# Swapping residues in a minibinder against a DUF2059 protein

The target is a DUF2059 domain-containing protein from Candidatus Daviesbacteria.

Target sequence: MDQKITAYLNSLVAEVFSSPQFAQIPQEQKSAWVEKINNYLNGVVIDTVIDSLTPEQINVIKDLPPDSQEMEDKIEEFASTQPLLAQDLEKQLNQAVANIKQNPQLLS

Starting binder: QSIIIYIIIKYLFPPGFFKDLYEALKKLEEEEPGLEGEEEVEKIKEIIKEILRPYAKEYNRALKEAMEEEEAQ

The two are predicted to dock like this:
Amino acid sequence: MDQKITAYLNSLVAEVFSSPQFAQIPQEQKSAWVEKINNYLNGVVIDTVIDSLTPEQINVIKDLPPDSQEMEDKIEEFASTQPLLAQDLEKQLNQAVANIKQNPQLLS
Amino acid sequence: QSIIIYIIIKYLFPPGFFKDLYEALKKLEEEEPGLEGEEEVEKIKEIIKEILRPYAKEYNRALKEAMEEEEAQ
């Protein structure tokens, strides 16, 4: 497991729990809220990454055969060639954390 | 940072994704024949997102259950 990625994701969750509404959550409920936070953040990741794909990249994906390794390699290649995607993803995830802190009902 | 993107993408491509995409694209062609260009691309993006969301939710549920088992020990 890449320790930098684990630390980053954990820092996002910790940031949510720093807010007053989340800091009072009992320890026994923490894992359920972590799941909700991760689901919301994964939705942001999915939206940001897929929206970054160009029409040419989408056309390649739609024509690939369903036997999956070639498609996985292609999508990984496409994401790696987007120089601003990492910055945009970080911005979108930080905004998502801020939104959750302002309105925890986004997780419901 | 590109490593973050790589791992997130690997994480989101479960074994059933590619079969689900193939079937959904066949259904799109049947329901909206002649769909092309930007409109087609946007529909395909939405299809991919909708396929990925349930797989990501299942992963997070399994992670939660693993965390609860470790805490109980």
């Amino acid at each position: 497991m890449d320790q930098k990625i684990t630390a980053y994701l954990n820092s996002l969750v910790a940031e949510v729990f720093s807010s007053p509404q989340f800091a009072q959550i009992p320890q026994e409920q923490k894992s359920a809220w972590v799941e909700k936070i991760n689901n919301y953040l994964n939705g942001v990741v999915i939206d940001t990454v897929i929206d970054s794909l160009t029409p040419e990249q989408i056309n390649v994906i739609k024509d690939l055969p369903p036997d999956s390794q070639e498609m996985e390699d292609k999508i990984e290649e496409f994401a790696s060639t987007q120089p601003l995607l990492a910055q945009d993803l970080e911005k979108q995830l930080n905004q998502a954390v801020a939104n959750i802190k302002q309105n925890p009902q986004l997780l419901s | 940072q590109s490593i973050i993107i790589y791992i997130i993408i690997k994480y989101l491509f479960p074994p059933g994704f590619f079969k689900d995409l193939y079937e959904a694209l066949k259904k799109l062609e049947e329901e909206e024949p002649g769909l092309e260009g930007e409109e087609e691309v946007e529909k395909i993006k939405e299809i991919i997102k909708e396929i990925l969301r349930p797989y990501a939710k299942e992963y997070n549920r399994a992670l939660k259950e693993a965390m609860e088992e470790e805490e109980a020990q």

All structures here are computed, and each outcome comes from comparing predicted interfaces rather than from measurement.

## F18Y and E50S

In the binder's second helix, F18 rests against target S68, M71 and E72, while binder E50 has no lasting contact. Relative to the starting design, these swaps make a better predicted binder, and both are carried forward.

Y18 trades target E72 for P66 and D67, and S50 stays off the interface. Tyrosine's hydroxyl may suit this partly polar patch, though the swaps are not tested separately.

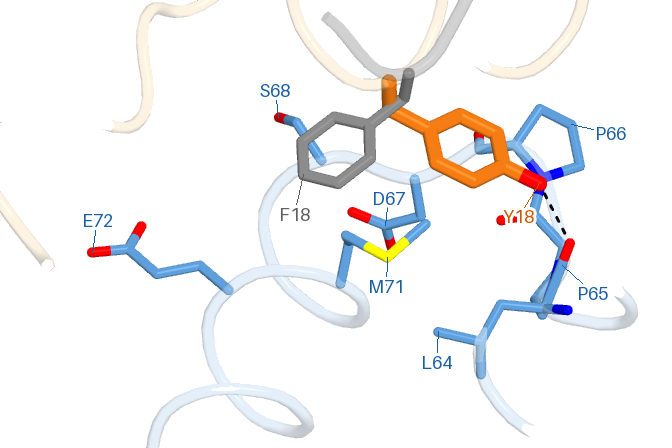
F18Y (old side chain gray, new orange) beside target P66, D67, S68, M71 and E72 (blue). Only one of the repeated predictions is pictured each time, with dashes for its possible hydrogen bonds; the discussion ignores those that don't recur across predictions.

## Y18F and K49R

Binder Y18 touches target P66, D67, S68 and M71. In the third helix, K49 lies across target I46, D47 and I50 and forms a salt bridge with D51. With both swaps in place, predicted binding is much weaker than for the best design so far.

F18 shifts toward target E72 and I75. R49 pairs with both aspartates but leaves I46, suggesting that an added salt bridge need not repay lost packing.

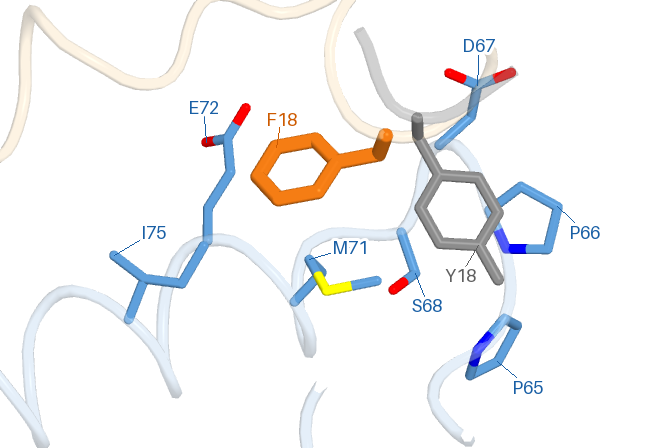
Y18F near target P66, D67, S68, M71, E72 and I75.

## K57E and E68M

Binder K57 leans on target N39, and E68 hydrogen-bonds to target S31. Predicted binding stays put, so neither swap is kept.

E57 still meets N39, while M68 only grazes S31. That hydrogen bond seems dispensable, unless salt bridges gained by binder K49 and K64 compensate.

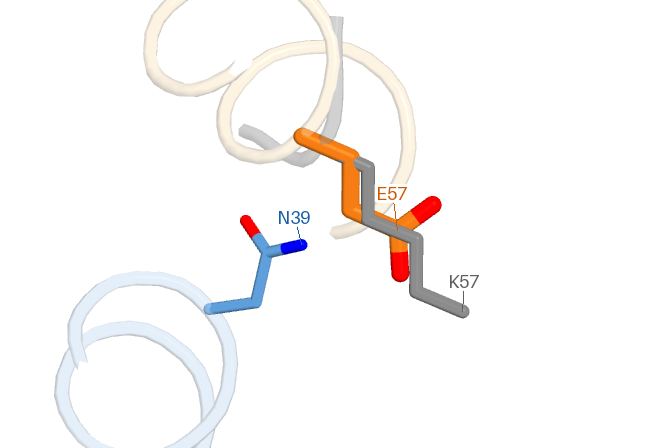
K57E next to target N39.

## I3E, Y6R and I7N

In the binder's first helix, I3 has no regular partner, Y6 hydrogen-bonds to the backbone of target A79 and S80, and I7 touches target M1 and I5. This variant is predicted to bind more avidly than the best design so far, and all three swaps are kept.

E3 remains free, R6 brushes target A86, and N7 keeps target I5. Elsewhere, binder L12 reaches target V49 and binder K49 pairs with target D47. Polar side chains may suit these partly exposed positions and let the helix settle differently.

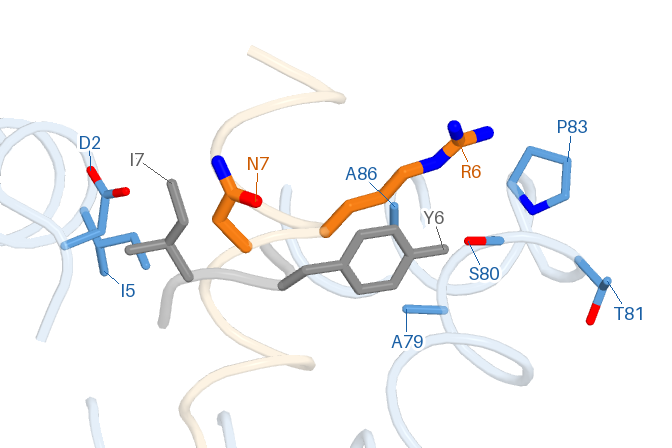
Y6R and I7N near target D2, I5, A79, S80 and A86.

## F17Y and V41A

Binder F17 makes no consistent contact, and V41 sits against target P55 and I58. Relative to the best design so far, the swaps make a poorer predicted binder.

Y17 picks up target M71, and A41 keeps valine's partners. Alanine probably covers that nonpolar patch less fully, and binder K49 also loses its salt bridge to target D47.

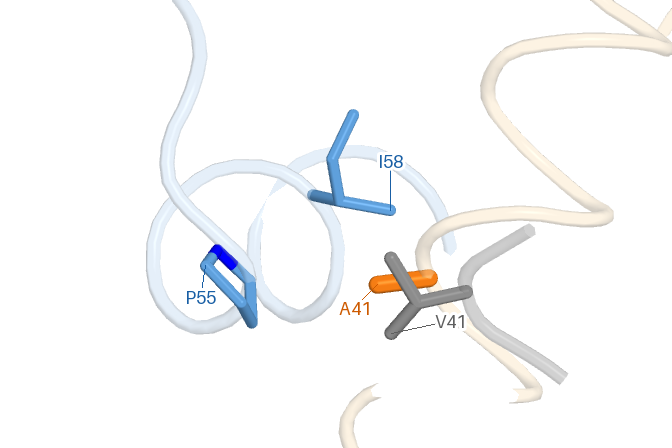
V41A against target P55 and I58.

## E40L and N60M

Binder E40 forms a salt bridge with target K62, while N60 touches target N38 and hydrogen-bonds to N39 and N42. With these swaps, modelled binding is far weaker than for the best design so far.

L40 still touches K62, and M60 lies on target E35, N38 and N39. Both replace polar bonds with simple packing, which probably serves these polar partners badly.

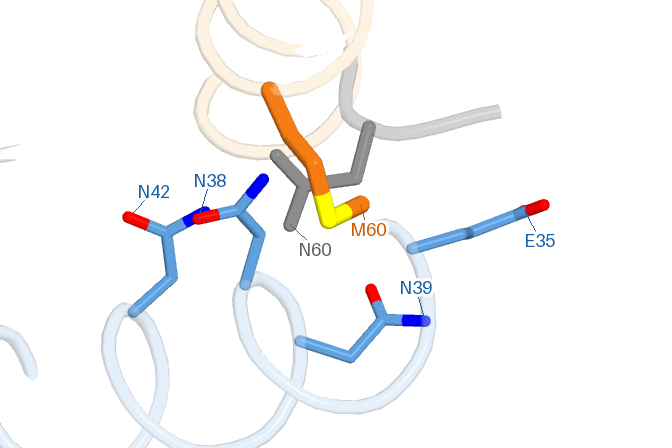
N60M among target E35, N38, N39 and N42.

## Q1M and L52Q

Binder Q1 skims target Y8 and E90, and L52 nestles against target I46 and I50. Predicted binding drops sharply.

M1 of the binder gains packing on target A86 and E90, but Q52 retains only I46, and binder R53 loses its salt bridge to target D47. A polar amide is probably a poor match for the two isoleucines.

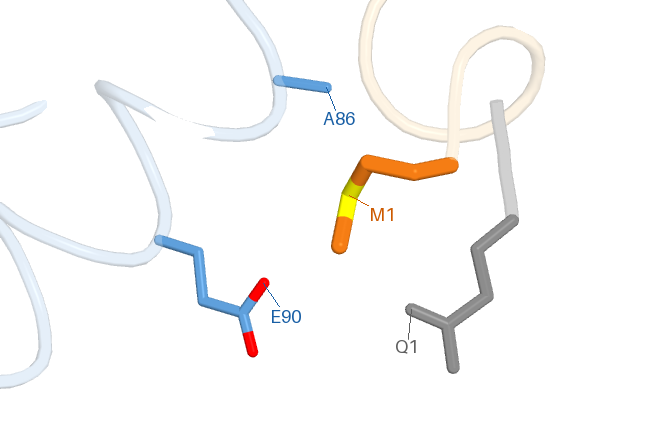
Q1M near target A86 and E90, with the old binder laid onto the new pose.

## I4F and R6F

Binder I4 contacts target Y8, and R6 just reaches target A86. The variant is expected to bind less avidly than the best design so far.

F4 touches target I5 as well as Y8, and F6 meets target E76. These contacts do not explain the decline, though a nonpolar ring offers a glutamate little.

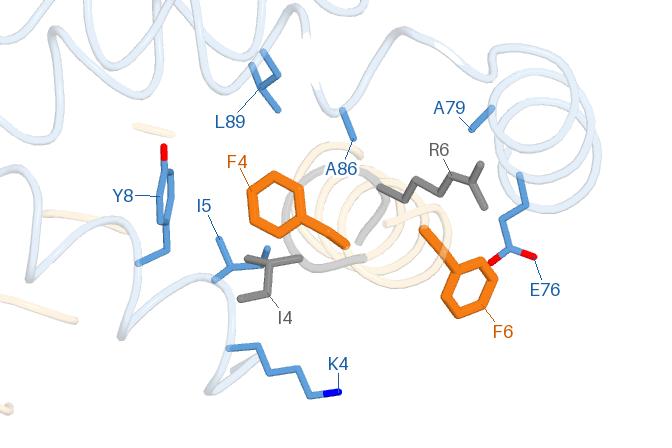
I4F and R6F near target I5, Y8, E76 and A86.

## R6F and R61Y

Binder R6 has its light contact with target A86, and R61 forms a salt bridge with target E35. Relative to the best design so far, these swaps make a much poorer predicted binder.

F6 grazes target S80, Y61 finds no stable partner, and binder K64 comes off target A32 and E35. Losing the charge pair may loosen this end of the helix, although R6F could contribute.

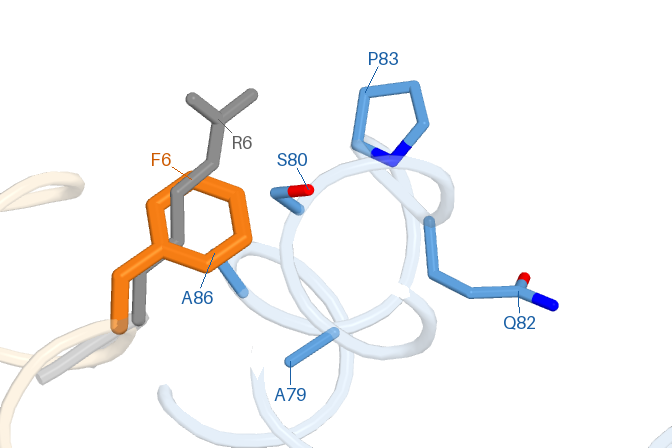
R6F near target A79, S80 and A86.

## F17N and K64F

Binder F17 has no regular contact, whereas K64 stretches over target S31, A32 and E35. With both swapped, predicted binding is much weaker than for the best design so far.

N17 brushes target M71. F64 touches target S31 and V34, abandoning A32 and E35, and contacts farther along the binder disappear too. A flexible, positive side chain plausibly fits better beside the acidic E35.

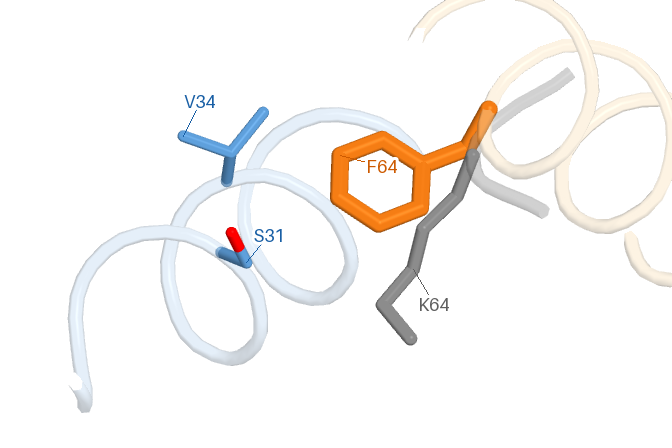
K64F by target S31 and V34, with the old binder laid onto the new pose.

## K10V, V41S and N60P

Binder K10 pairs with target E76, V41 covers target P55 and I58, and N60 hydrogen-bonds to target N39 and N42. Computed binding goes down.

V10 merely skims target E72, S41 keeps the same neighbors, and P60 touches only target N38. The lost salt bridge, the lost hydrogen bonds and a proline within a helix could each be responsible.

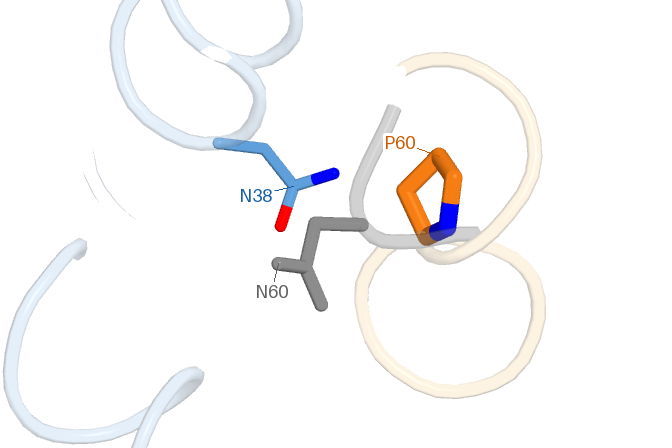
N60P beside target N38, with the old binder laid onto the new pose.

## F13L and K45A

In a binder loop, F13 contacts target I50 and I75. Binder K45 runs along target I50, L53 and I58 and hydrogen-bonds to the backbone of D51 and L53. This variant is predicted to bind less avidly than the best design so far.

L13 keeps only I75, and A45 hardly reaches I50. Lysine offers both a nonpolar stem and a hydrogen-bonding tip, and alanine seems too short to replace either.

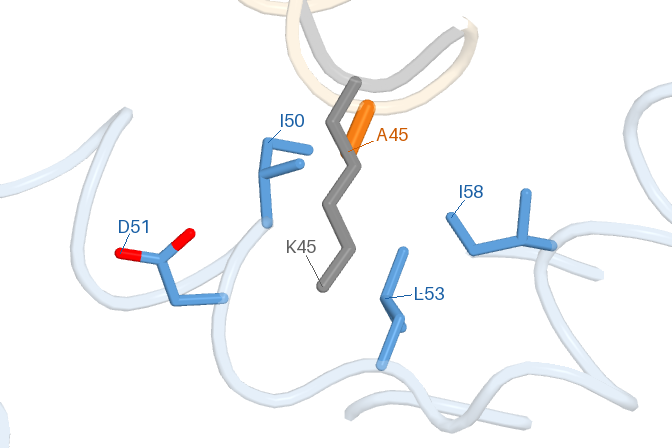
K45A near target I50, D51, L53 and I58.

## I4L and L52Y

Binder I4 rests on target Y8, and L52 on target I46 and I50. Relative to the best design so far, the swaps make a far poorer predicted binder.

L4 moves to target I5. Y52 keeps I46 but exchanges I50 for target N42, and binder F13 loses I50 too. As with glutamine, position 52 no longer spans both isoleucines, which suggests that leucine's shape matters.

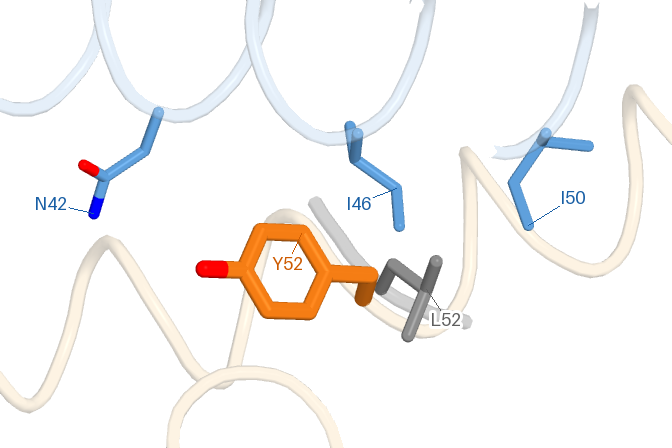
L52Y near target N42, I46 and I50.

## F13Y and R53K

Binder F13 lies against target I50 and I75, and R53 forms a salt bridge with target D47. With these swaps in place, modelled binding is weaker than for the best design so far.

K53 preserves the salt bridge and adds target G43 and I46. Y13 leaves I50 for target E72, perhaps because its hydroxyl prefers polar surroundings. Both replacements of F13 thus give up I50.

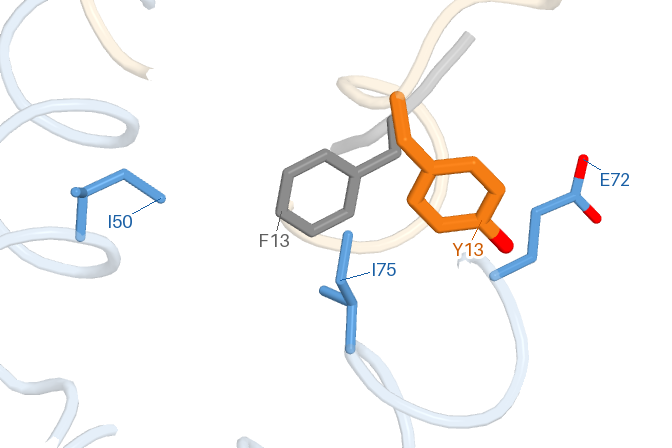
F13Y near target I50, E72 and I75.

## Q1R and N60E

Binder Q1 lightly touches target Y8 and E90, while N60 sits on target N38 and hydrogen-bonds to N39 and N42. Predicted binding falls steeply.

R1 gains a salt bridge with E90. E60 bonds to the backbone of N39 but loses N42, and brings negative charge near target E35. Every replacement of N60 loses the N42 bond, hinting that its short amide fits particularly well.

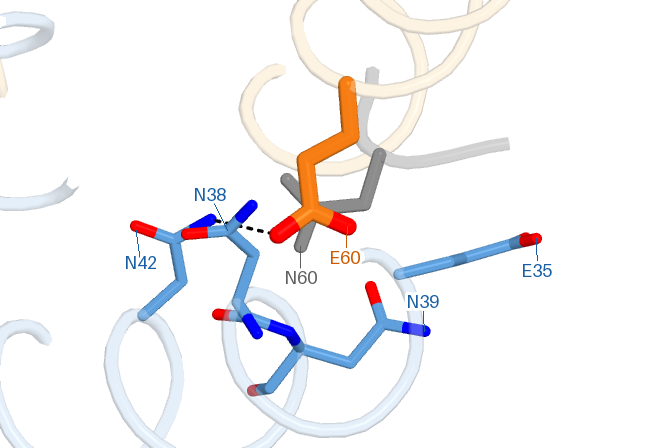
N60E among target E35, N38, N39 and N42.

## P15K and I48M

Binder P15, at the start of the second helix, has no lasting contact, and I48 touches target I50. The variant is expected to bind more avidly than the best design so far, and both swaps are carried forward.

K15 forms a salt bridge with target E72, while M48 reaches target L53 as well as I50. Charge pairing and a longer nonpolar side chain are both plausible reasons, and their shares are unknown.

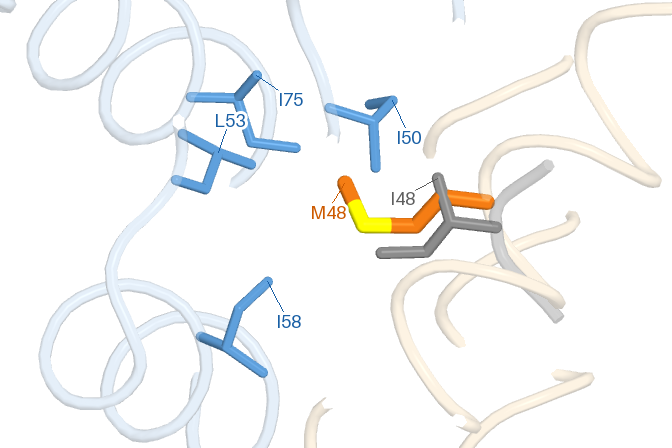
I48M near target I50, L53, I58 and I75.

## K57P, K64M and E68R

Binder K57 grazes target E35 and N39, K64 covers target S31, A32 and E35, and E68 hydrogen-bonds to S31. Relative to the best design so far, these swaps make a much poorer predicted binder.

P57 brushes N39, M64 touches only target V34, and R68 has no steady partner. Proline may distort the helix, and a nonpolar residue at 64 again forfeits A32 and E35.

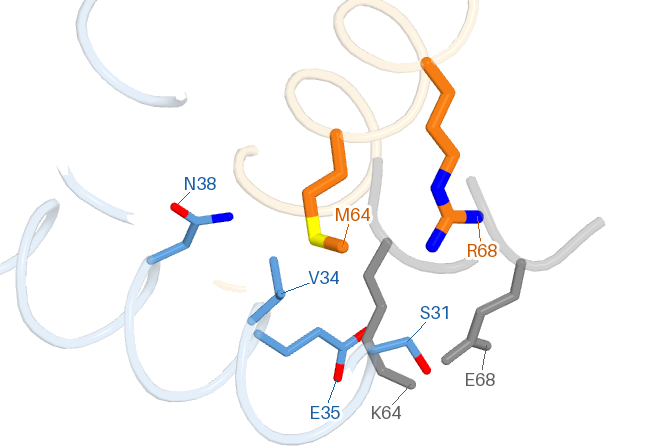
K64M and E68R near target S31, V34 and E35, with the old binder laid onto the new pose.

## Y22Q and Y59W

Binder Y22 lies on target P66, and Y59 makes no consistent contact. With both swaps, predicted binding is weaker than for the best design so far.

Q22 touches target P66 and M71, and W59 reaches target M1, L9 and N42. Binder I5, however, comes away from target A79 and S80, so the bulky tryptophan may be displacing the first helix.

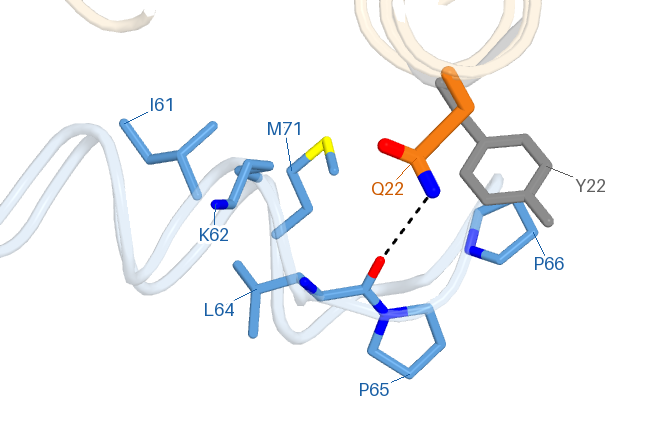
Y22Q near target P66 and M71.

## The final design

The best design overall carries I3E, Y6R, I7N, P15K, F18Y, I48M and E50S. It is predicted to bind far better than the starting design, with a confidently modelled interface.

Final binder: QSEIIRNIIKYLFPKGFYKDLYEALKKLEEEEPGLEGEEEVEKIKEIMKSILRPYAKEYNRALKEAMEEEEAQ

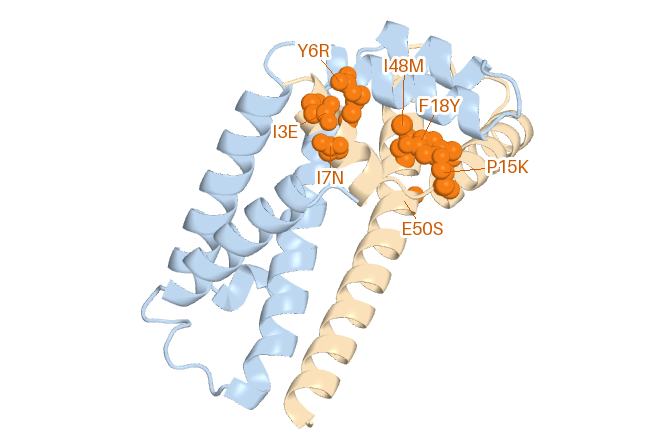
The final complex, with the target pale blue, the binder pale orange and the changed side chains as orange spheres.

## What this target wants

The predictions favor a nonpolar center built around target I50. Binder F13, M48 and L52 all meet it, with support from V41 and I44 on target I58 and from binder I5 on target L85 and A86. Long lysines at binder 45 and 49 combine packing with polar bonds.

Around this center, they favor matched charges: binder K10, K15, R53 and R61 facing target E76, E72, D47 and E35, and binder E40 facing target K62. They also favor asparagine at binder 60 for target N39 and N42, lysine at 64, tyrosine at 18, and polar residues at 3, 6 and 7.

The modelled results argue against shrinking binder 41 or 45, replacing F13, L52 or N60, putting proline in the third helix, and placing nonpolar groups against charged partners. Because the swaps come in groups, each preference remains an inference.